# Mutating a minibinder against Parkinson disease protein 7

The target is Parkinson disease protein 7.

Target sequence: MASKRALVILAKGAEEMETVIPVDVMRRAGIKVTVAGLAGKDPVQCSRDVVICPDASLEDAKKEGPYDVVVLPGGNLGAQNLSESAAVKEILKEQENRKGLIAAICAGPTALLAHEIGFGSKVTTHPLAKDKMMNGGHYTYSENRVEKDGLILTSRGPGTSFEFALAIVEALNGKEVAAQVKAPLVLKD

Starting binder sequence: MRYTPEQYRRLVAYMARYFERRGSEGARIDRRILRRADAAGDYEYLDAFFDFNRDLPREAAREVLQ

Modelled complex:
């Protein structure tokens, strides 16, 4: 009955579509979404120069945890910033320990590698992030547009953002809610 | 091709130094991939990689292409 809660971690260089589309779709599903700025509350310049204002700093958003899903957008620079953050490591480790959902898209899954999250999982990434993600042999690689292995949900890039978002909705709220959210989006079959 | 071979070399050198300074394992992997593509003259791959890292190659261009 209680609404599910999502944390979207927004870093400089994030991919705009992979940020905004999951936020939009999850909110249509009744999920309470917090867009948290990695570096604080200031506006974030994304990979194609769209500027997104976070809802809160990551520091403050963490205090309001835990969340039913933690979402990592891509953008190679954005993912690198996520990979180098001690705060992100802490959040991801806590989410993994509580068996909460972690969703990452495009280059975003490389932050899971950097923080040693979900080793042994079947994952996908942007094709250009495959070699990085597979460094050290810690994951099994999939070319599916969306891949879910237990509590690790991954997807490939901006063109899979709707599929990624609907998979999160399905995981949190079930297939019926995902179908209800999908219908008015007028997606190409 | 967006650049001359010499321009690609200069861009790659700047970006490789940036990744080295970041020091993370992911940055070291990106540096290795970048250097391999430059050595092979794989400019199609370099263009795709630059697009994947958009802000960094734009900064590099401002700094090293005159």
């Amino acid at each position: 009955m209680a609404s599910k809660r999502a944390l979207v971690i927004l870093a400089k260089g994030a991919e705009e579509m992979e940020t905004v589309i999951p936020v939009d779709v999850m909110r249509r599903a009744g999920i309470k979404v917090t867009v948290a700025g990695l570096a604080g509350k200031d506006p974030v310049q994304c990979s194609r120069d769209v500027v997104i204002c976070p809802d809160a700093s990551l520091e403050d958003a963490k205090k309001e945890g835990p969340y039913d899903v933690v979402v990592l957008p891509g953008g190679n620079l954005g993912a690198q910033n996520l990979s180098e953050s001690a705060a992100v490591k802490e959040i991801l480790k806590e989410q993994e320990n509580r068996k909460g959902l972690i969703a990452a898209i495009c280059a975003g899954p490389t932050a899971l590698l950097a923080h040693e999250i979900g080793f042994g999982s079947k994952v996908t990434t942007h094709p250009l992030a495959k070699d990085k993600m597979m460094n050290g042999g810690h994951y099994t690689y999939s070319e599916n547009r969306v891949e879910k292995d237990g509590l690790i949900l991954t997807s490939r890039g901006p063109g899979t953002s709707f599929e990624f978002a609907l998979a999160i909705v399905e995981a949190l709220n079930g297939k019926e809610v995902a179908a209800q959210v999908k219908a008015p989006l007028v997606l190409k079959d | 091709m967006r650049y001359t071979p010499e321009q690609y070399r200069r861009l790659v050198a700047y970006m490789a130094r940036y990744f080295e300074r970041r020091g993370s394992e992911g940055a070291r992997i990106d540096r290795r991939i970048l250097r391999r593509a430059d050595a092979a003259g794989d400019y199609e791959y370099l263009d795709a990689f630059f697009d994947f890292n958009r802000d960094l190659p734009r900064e590099a261009a401002r700094e090293v292409l005159q």

All structures and binding effects here are predicted by computation, and none was measured.

## Around target Leu128 and Glu84

Trial 1. What does p.Phe52Asn do in binder helix 3? Predicted affinity falls sharply. Phe52 rests against target Asn76, His126, Leu128 and Ala129, whereas the mutant has no reliable binding pose. A small polar amide probably cannot replace the broad nonpolar ring here. The starting design remains the baseline.

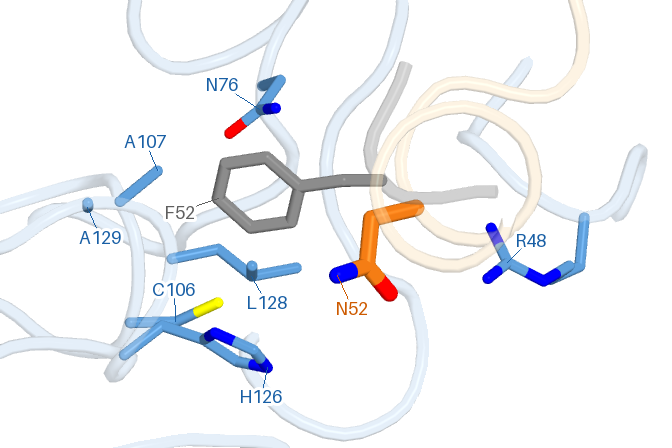
Binder p.Phe52Asn near target Asn76, His126, Leu128 and Ala129, with the old side chain gray, the new one orange and target residues blue. Here and below, any dashes link polar atoms that lie close in one sampled model; only those that persist from model to model count as bonds in the text.

Trial 2. How does p.Arg22His + p.Asp30Glu, in helices 1 and 2, compare? The predicted effect is strongly negative, so the pair is dropped. Binder Arg22 hydrogen-bonds to target Asn81 and forms a salt bridge with Glu84, while binder Asp30 engages target Asn76 and Lys132. Histidine is shorter and mostly neutral, and glutamate moves the charge outward. Either could matter, but the mutant's placement is too uncertain to tell.

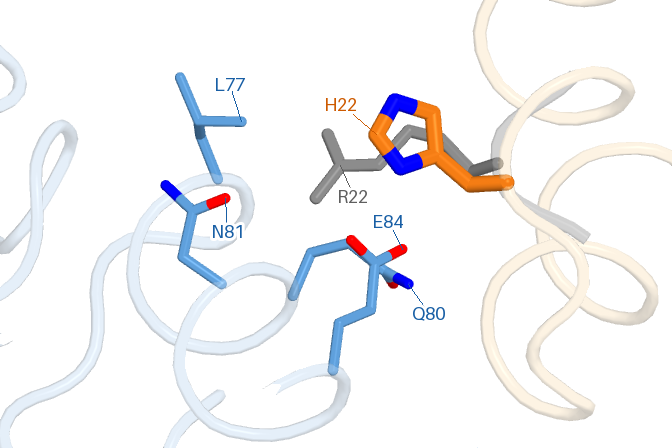
Binder p.Arg22His beside target Gln80, Asn81 and Glu84.

Trial 3. What follows from p.Arg22Asn + p.Arg54Tyr, in helices 1 and 4? Predicted affinity falls, and the baseline stands. Binder Asn22 hydrogen-bonds to target Glu84 but offers no charge, and binder Ser24 loses hold of that glutamate. Binder Tyr54 lies against target Ser47 and Arg48 without the arginine's salt bridge to Asp49. Lost charge pairing at either site could explain the decline.

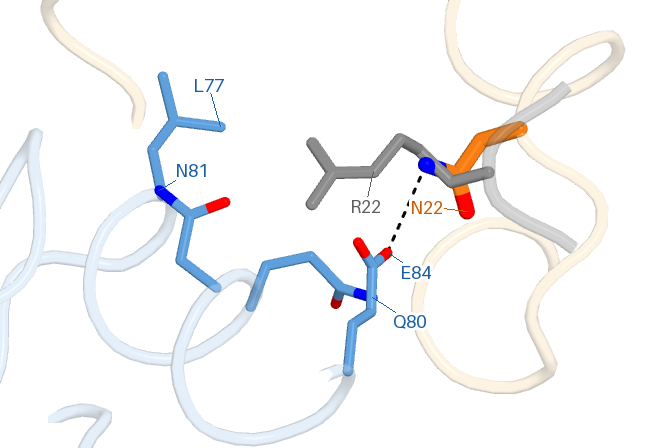
Binder p.Arg22Asn near target Gln80, Asn81 and Glu84.

## Around target Leu77 and Arg48

Trial 4. What happens with p.Phe19Trp in helix 1? Predicted affinity rises, and the mutation enters the baseline. Binder Phe19 has no lasting target contact, but Trp19 hydrogen-bonds to target Gln80, and binder Asp55 now meets target Leu77. Tryptophan stays aromatic while adding reach and a ring NH, which plausibly suits this polar neighbor.

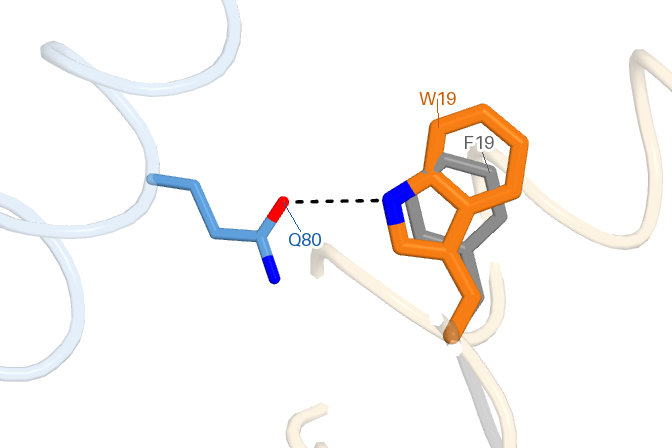
Binder p.Phe19Trp with target Gln80.

Trial 5. And p.Asp55Pro in helix 4? The predicted effect is positive, so Pro55 is carried forward. Binder Asp55 sits near target Asp49, a like charge, and against nonpolar Leu77. Proline only grazes this surface, but probably relieves repulsion and may steady the start of the helix. Binder Tyr18 and Trp19 now touch Leu77, and Trp19 trades its Gln80 hydrogen bond for packing.

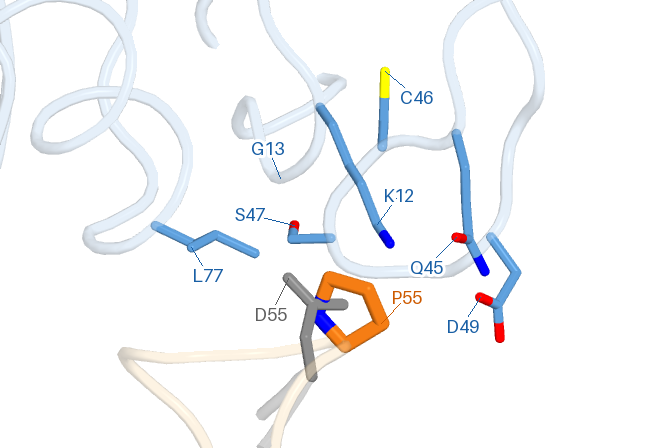
Binder p.Asp55Pro near target Ser47, Asp49 and Leu77.

Trial 6. Where does p.Arg22Asn + p.Arg54Gly lead? Predicted affinity falls, and neither mutation is kept. Binder Asn22 again lacks the salt bridge to target Glu84. Binder Gly54 gives up the arginine's packing and backbone hydrogen bond at target Ser47, and may loosen helix 4. Binder Asp51 also loses its salt bridge to target Arg48. The two mutations' contributions cannot be separated.

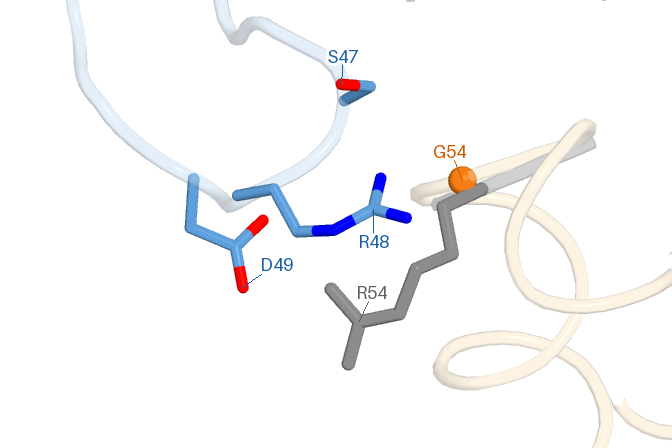
Binder p.Arg54Gly beside target Ser47, Arg48 and Asp49.

Trial 7. How does p.Arg22Gln + p.Arg58Trp, in helices 1 and 4, fare? Its predicted effect is negative, leaving the baseline unchanged. Binder Gln22 touches target Glu84, but without the salt bridge or the hydrogen bond to Asn81. Binder Trp58 finds no regular partner, where arginine pairs with target Asp49. Both acidic sites may prefer a positive neighbor.

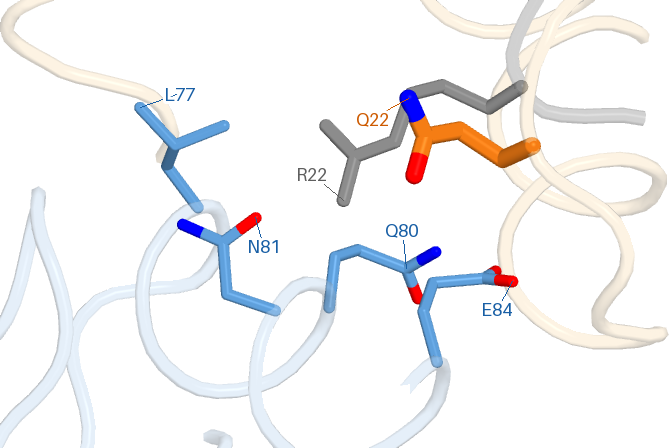
Binder p.Arg22Gln near target Asn81 and Glu84.

Trial 8. What comes of p.Arg36Met + p.Asp51Asn, in helices 2 and 3? Predicted affinity falls steeply, and the pair is discarded. Binder position 36 makes no consistent contact before or after. Binder Asn51 hydrogen-bonds to target Arg48 but cannot form aspartate's salt bridge. That missing charge is a plausible cause, though this trial does not isolate it.

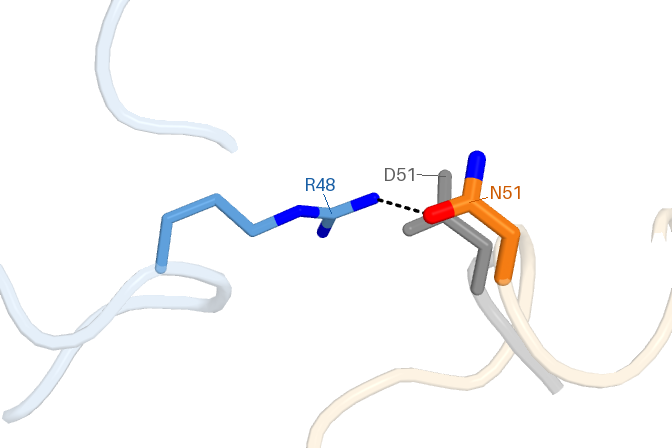
Binder p.Asp51Asn facing target Arg48.

Trial 9. What does p.Leu56Val do in helix 4? The predicted effect is negative, so Leu56 stays. Binder Val56 gains a contact with target Leu77 that leucine lacks, while binder Glu59 loses its salt bridge to target Lys12. Valine branches close to the backbone and suits helices less well, so it may disturb this segment.

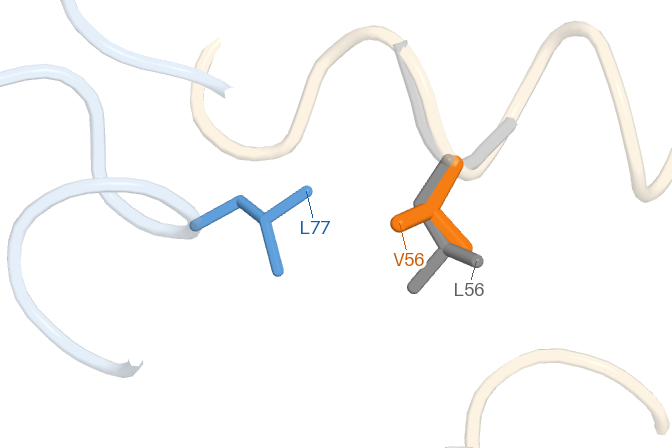
Binder p.Leu56Val next to target Leu77.

## Around target His126 and the periphery

Trial 10. What is the result of p.Tyr18Glu + p.Phe52Leu, in helices 1 and 3? Predicted affinity falls, and both are set aside. Binder Glu18 loses tyrosine's contact with target Leu77. Binder Leu52 keeps the backbone hydrogen bond to target Asn76 and still meets His126 and Leu128, but no longer reaches Cys106, Ala107 or Ala129. Leucine may underfill the site, although Glu18 could also contribute.

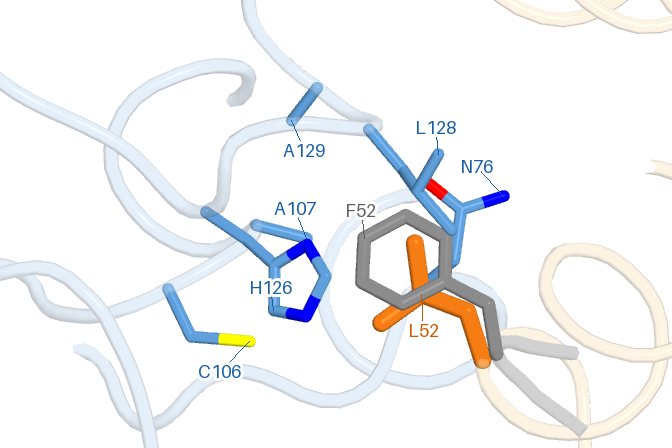
Binder p.Phe52Leu among target Asn76, Cys106, Ala107, His126, Leu128 and Ala129.

Trial 11. How about p.Glu25Gln + p.Glu59Met, in helices 2 and 4? Predicted affinity is about the same, and the baseline holds. Binder position 25 brushes target Asn135 either way. Binder Met59 gives up glutamate's salt bridge to target Lys12, which suggests that this pairing contributes little and may not explain trial 9.

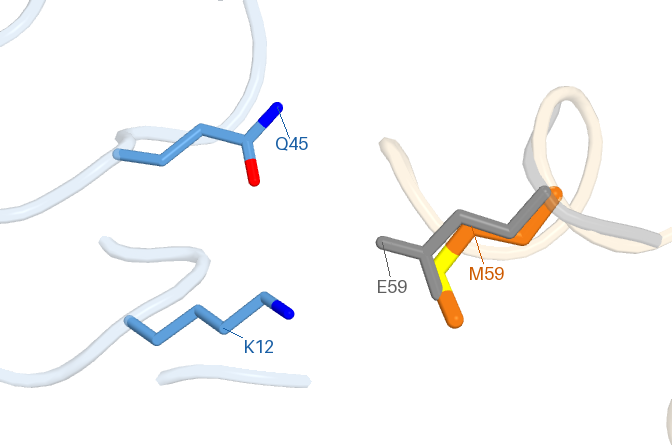
Binder p.Glu59Met near target Lys12 and Gln45.

Trial 12. What does p.Glu63Ala change in helix 4? The predicted effect is essentially neutral, and it is not adopted. Neither side chain holds a contact with the target, so this binder position seems to tolerate losing its charge.

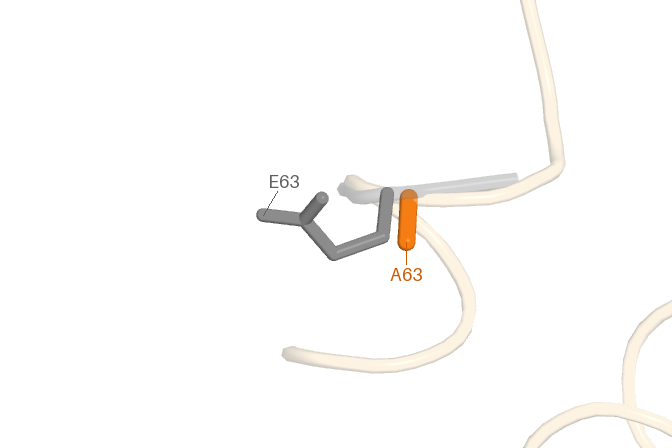
Binder p.Glu63Ala, with no target residue close enough to draw.

Trial 13. And p.Pro57Ala + p.Glu63Ala, both in helix 4? Predicted affinity rises, and both join the baseline. Neither position engages the target before or after. Since p.Glu63Ala alone is neutral, the gain probably depends on Ala57, which restores a backbone NH and may let the helix settle differently. Elsewhere, binder Arg36 pairs with target Asp131 and binder Asp30 packs against target Lys132, while binder Tyr18 and Trp19 lose their packing on the target.

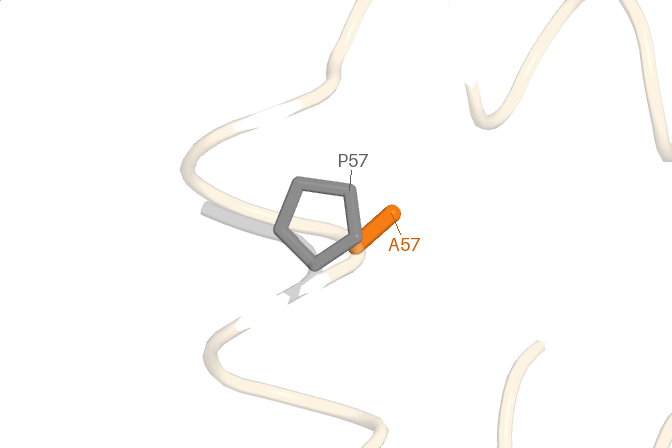
Binder p.Pro57Ala, with no target residue near enough to show.

## Around target Asp49, Gln80 and Asp131

Trial 14. What happens under p.Glu25Val + p.Arg54Lys? The predicted effect is negative, so the baseline is retained. Binder Val25 loses only a glancing contact with target Asn135. Binder Lys54 still lies against target Arg48, but lacks the hydrogen bond to Ser47's backbone and the salt bridge to Asp49. Arginine's longer reach and forked tip may matter beyond charge, though valine could share responsibility.

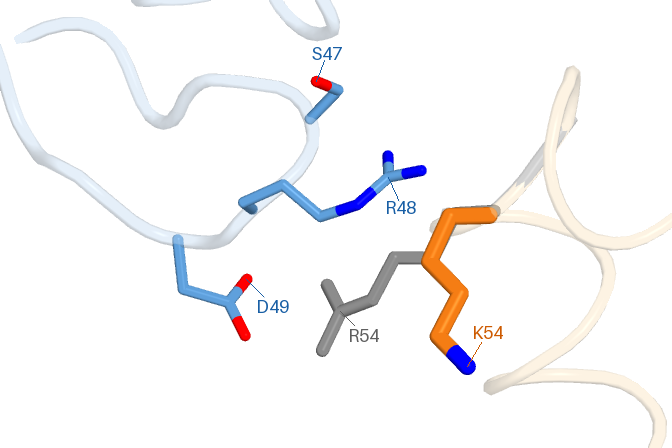
Binder p.Arg54Lys alongside target Ser47, Arg48 and Asp49.

Trial 15. How does p.Ala27Asp behave in helix 2? Predicted affinity falls, and alanine stays. Binder Ala27 just skims target Gln80, whereas Asp27 brings a negative charge close to target Glu84. Binder Ser24 loses its contacts with that glutamate, and binder Arg22 its hydrogen bond to target Asn81. Repulsion probably unsettles this polar network.

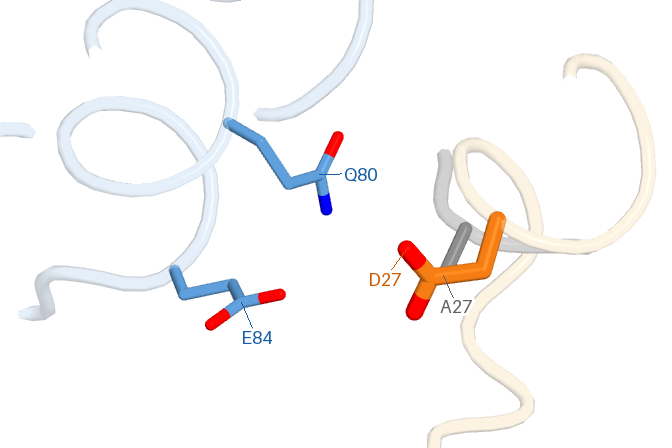
Binder p.Ala27Asp near target Gln80 and Glu84.

Trial 16. What does p.Tyr18His do in helix 1? Predicted affinity hardly moves, so the baseline is unchanged. Binder Tyr18 now only grazes target Leu77, and His18 similarly grazes target Gln80. With so little contact, either ring appears acceptable.

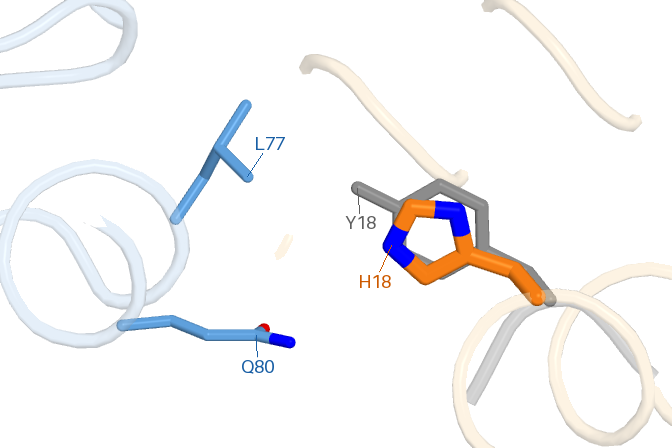
Binder p.Tyr18His near target Leu77 and Gln80.

Trial 17. What follows from p.Arg36Gln in helix 2? The predicted effect is about neutral, and Arg36 remains. Binder Gln36 loses the salt bridge to target Asp131, so that bridge seems dispensable and is unlikely to explain trial 13. This tolerance also points toward p.Asp51Asn in trial 8, although the replacement and baseline differ.

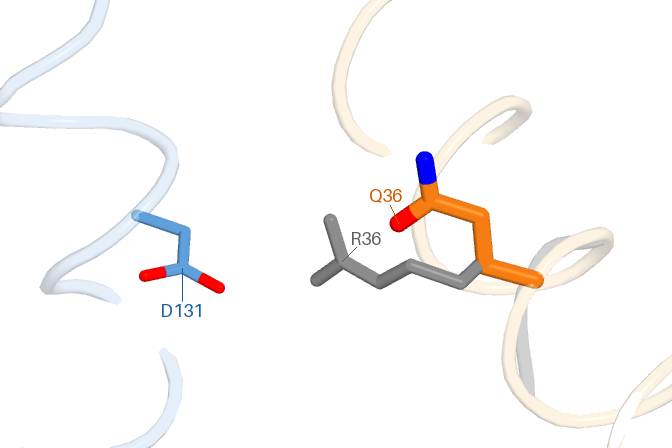
Binder p.Arg36Gln near target Asp131.

## The whole interface

The best design comes from trial 13 and carries p.Phe19Trp + p.Asp55Pro + p.Pro57Ala + p.Glu63Ala. Its predicted affinity is far above the starting design's, and its interface is modelled with confidence.

Final binder sequence: MRYTPEQYRRLVAYMARYWERRGSEGARIDRRILRRADAAGDYEYLDAFFDFNRPLAREAARAVLQ

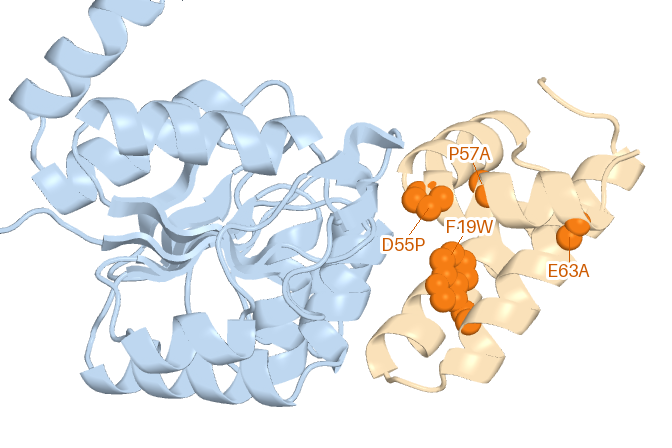
The final complex, with the target pale blue, the binder pale orange and side chains that differ from the start as orange spheres.

The predictions favor a large aromatic ring at binder position 52, where phenylalanine covers target Asn76, Ala107, His126, Leu128 and Ala129. Around it, binder Tyr45 meets target Leu128, binder Asn53 hydrogen-bonds to target Asn76, and binder Ile29 rests on target Lys132 and Asn135, though these three are untested.

They also favor complementary charges: binder Asp51 for target Arg48, Asp30 for target Lys132, Arg22 for target Glu84, and Arg54 and Arg58 for target Asp49. This evidence comes from paired mutations, so individual contributions remain uncertain. The salt bridges from binder positions 36 and 59 appear optional.

Tryptophan at binder position 19, proline at 55 and alanine at 57 are favored too, although only Pro55 holds steady target contacts in the final model, at Ser47 and Leu77. The predictions argue against a small polar residue at binder position 52, valine at 56, and acidic side chains at 27 or 55, where they face the target's own negative charges.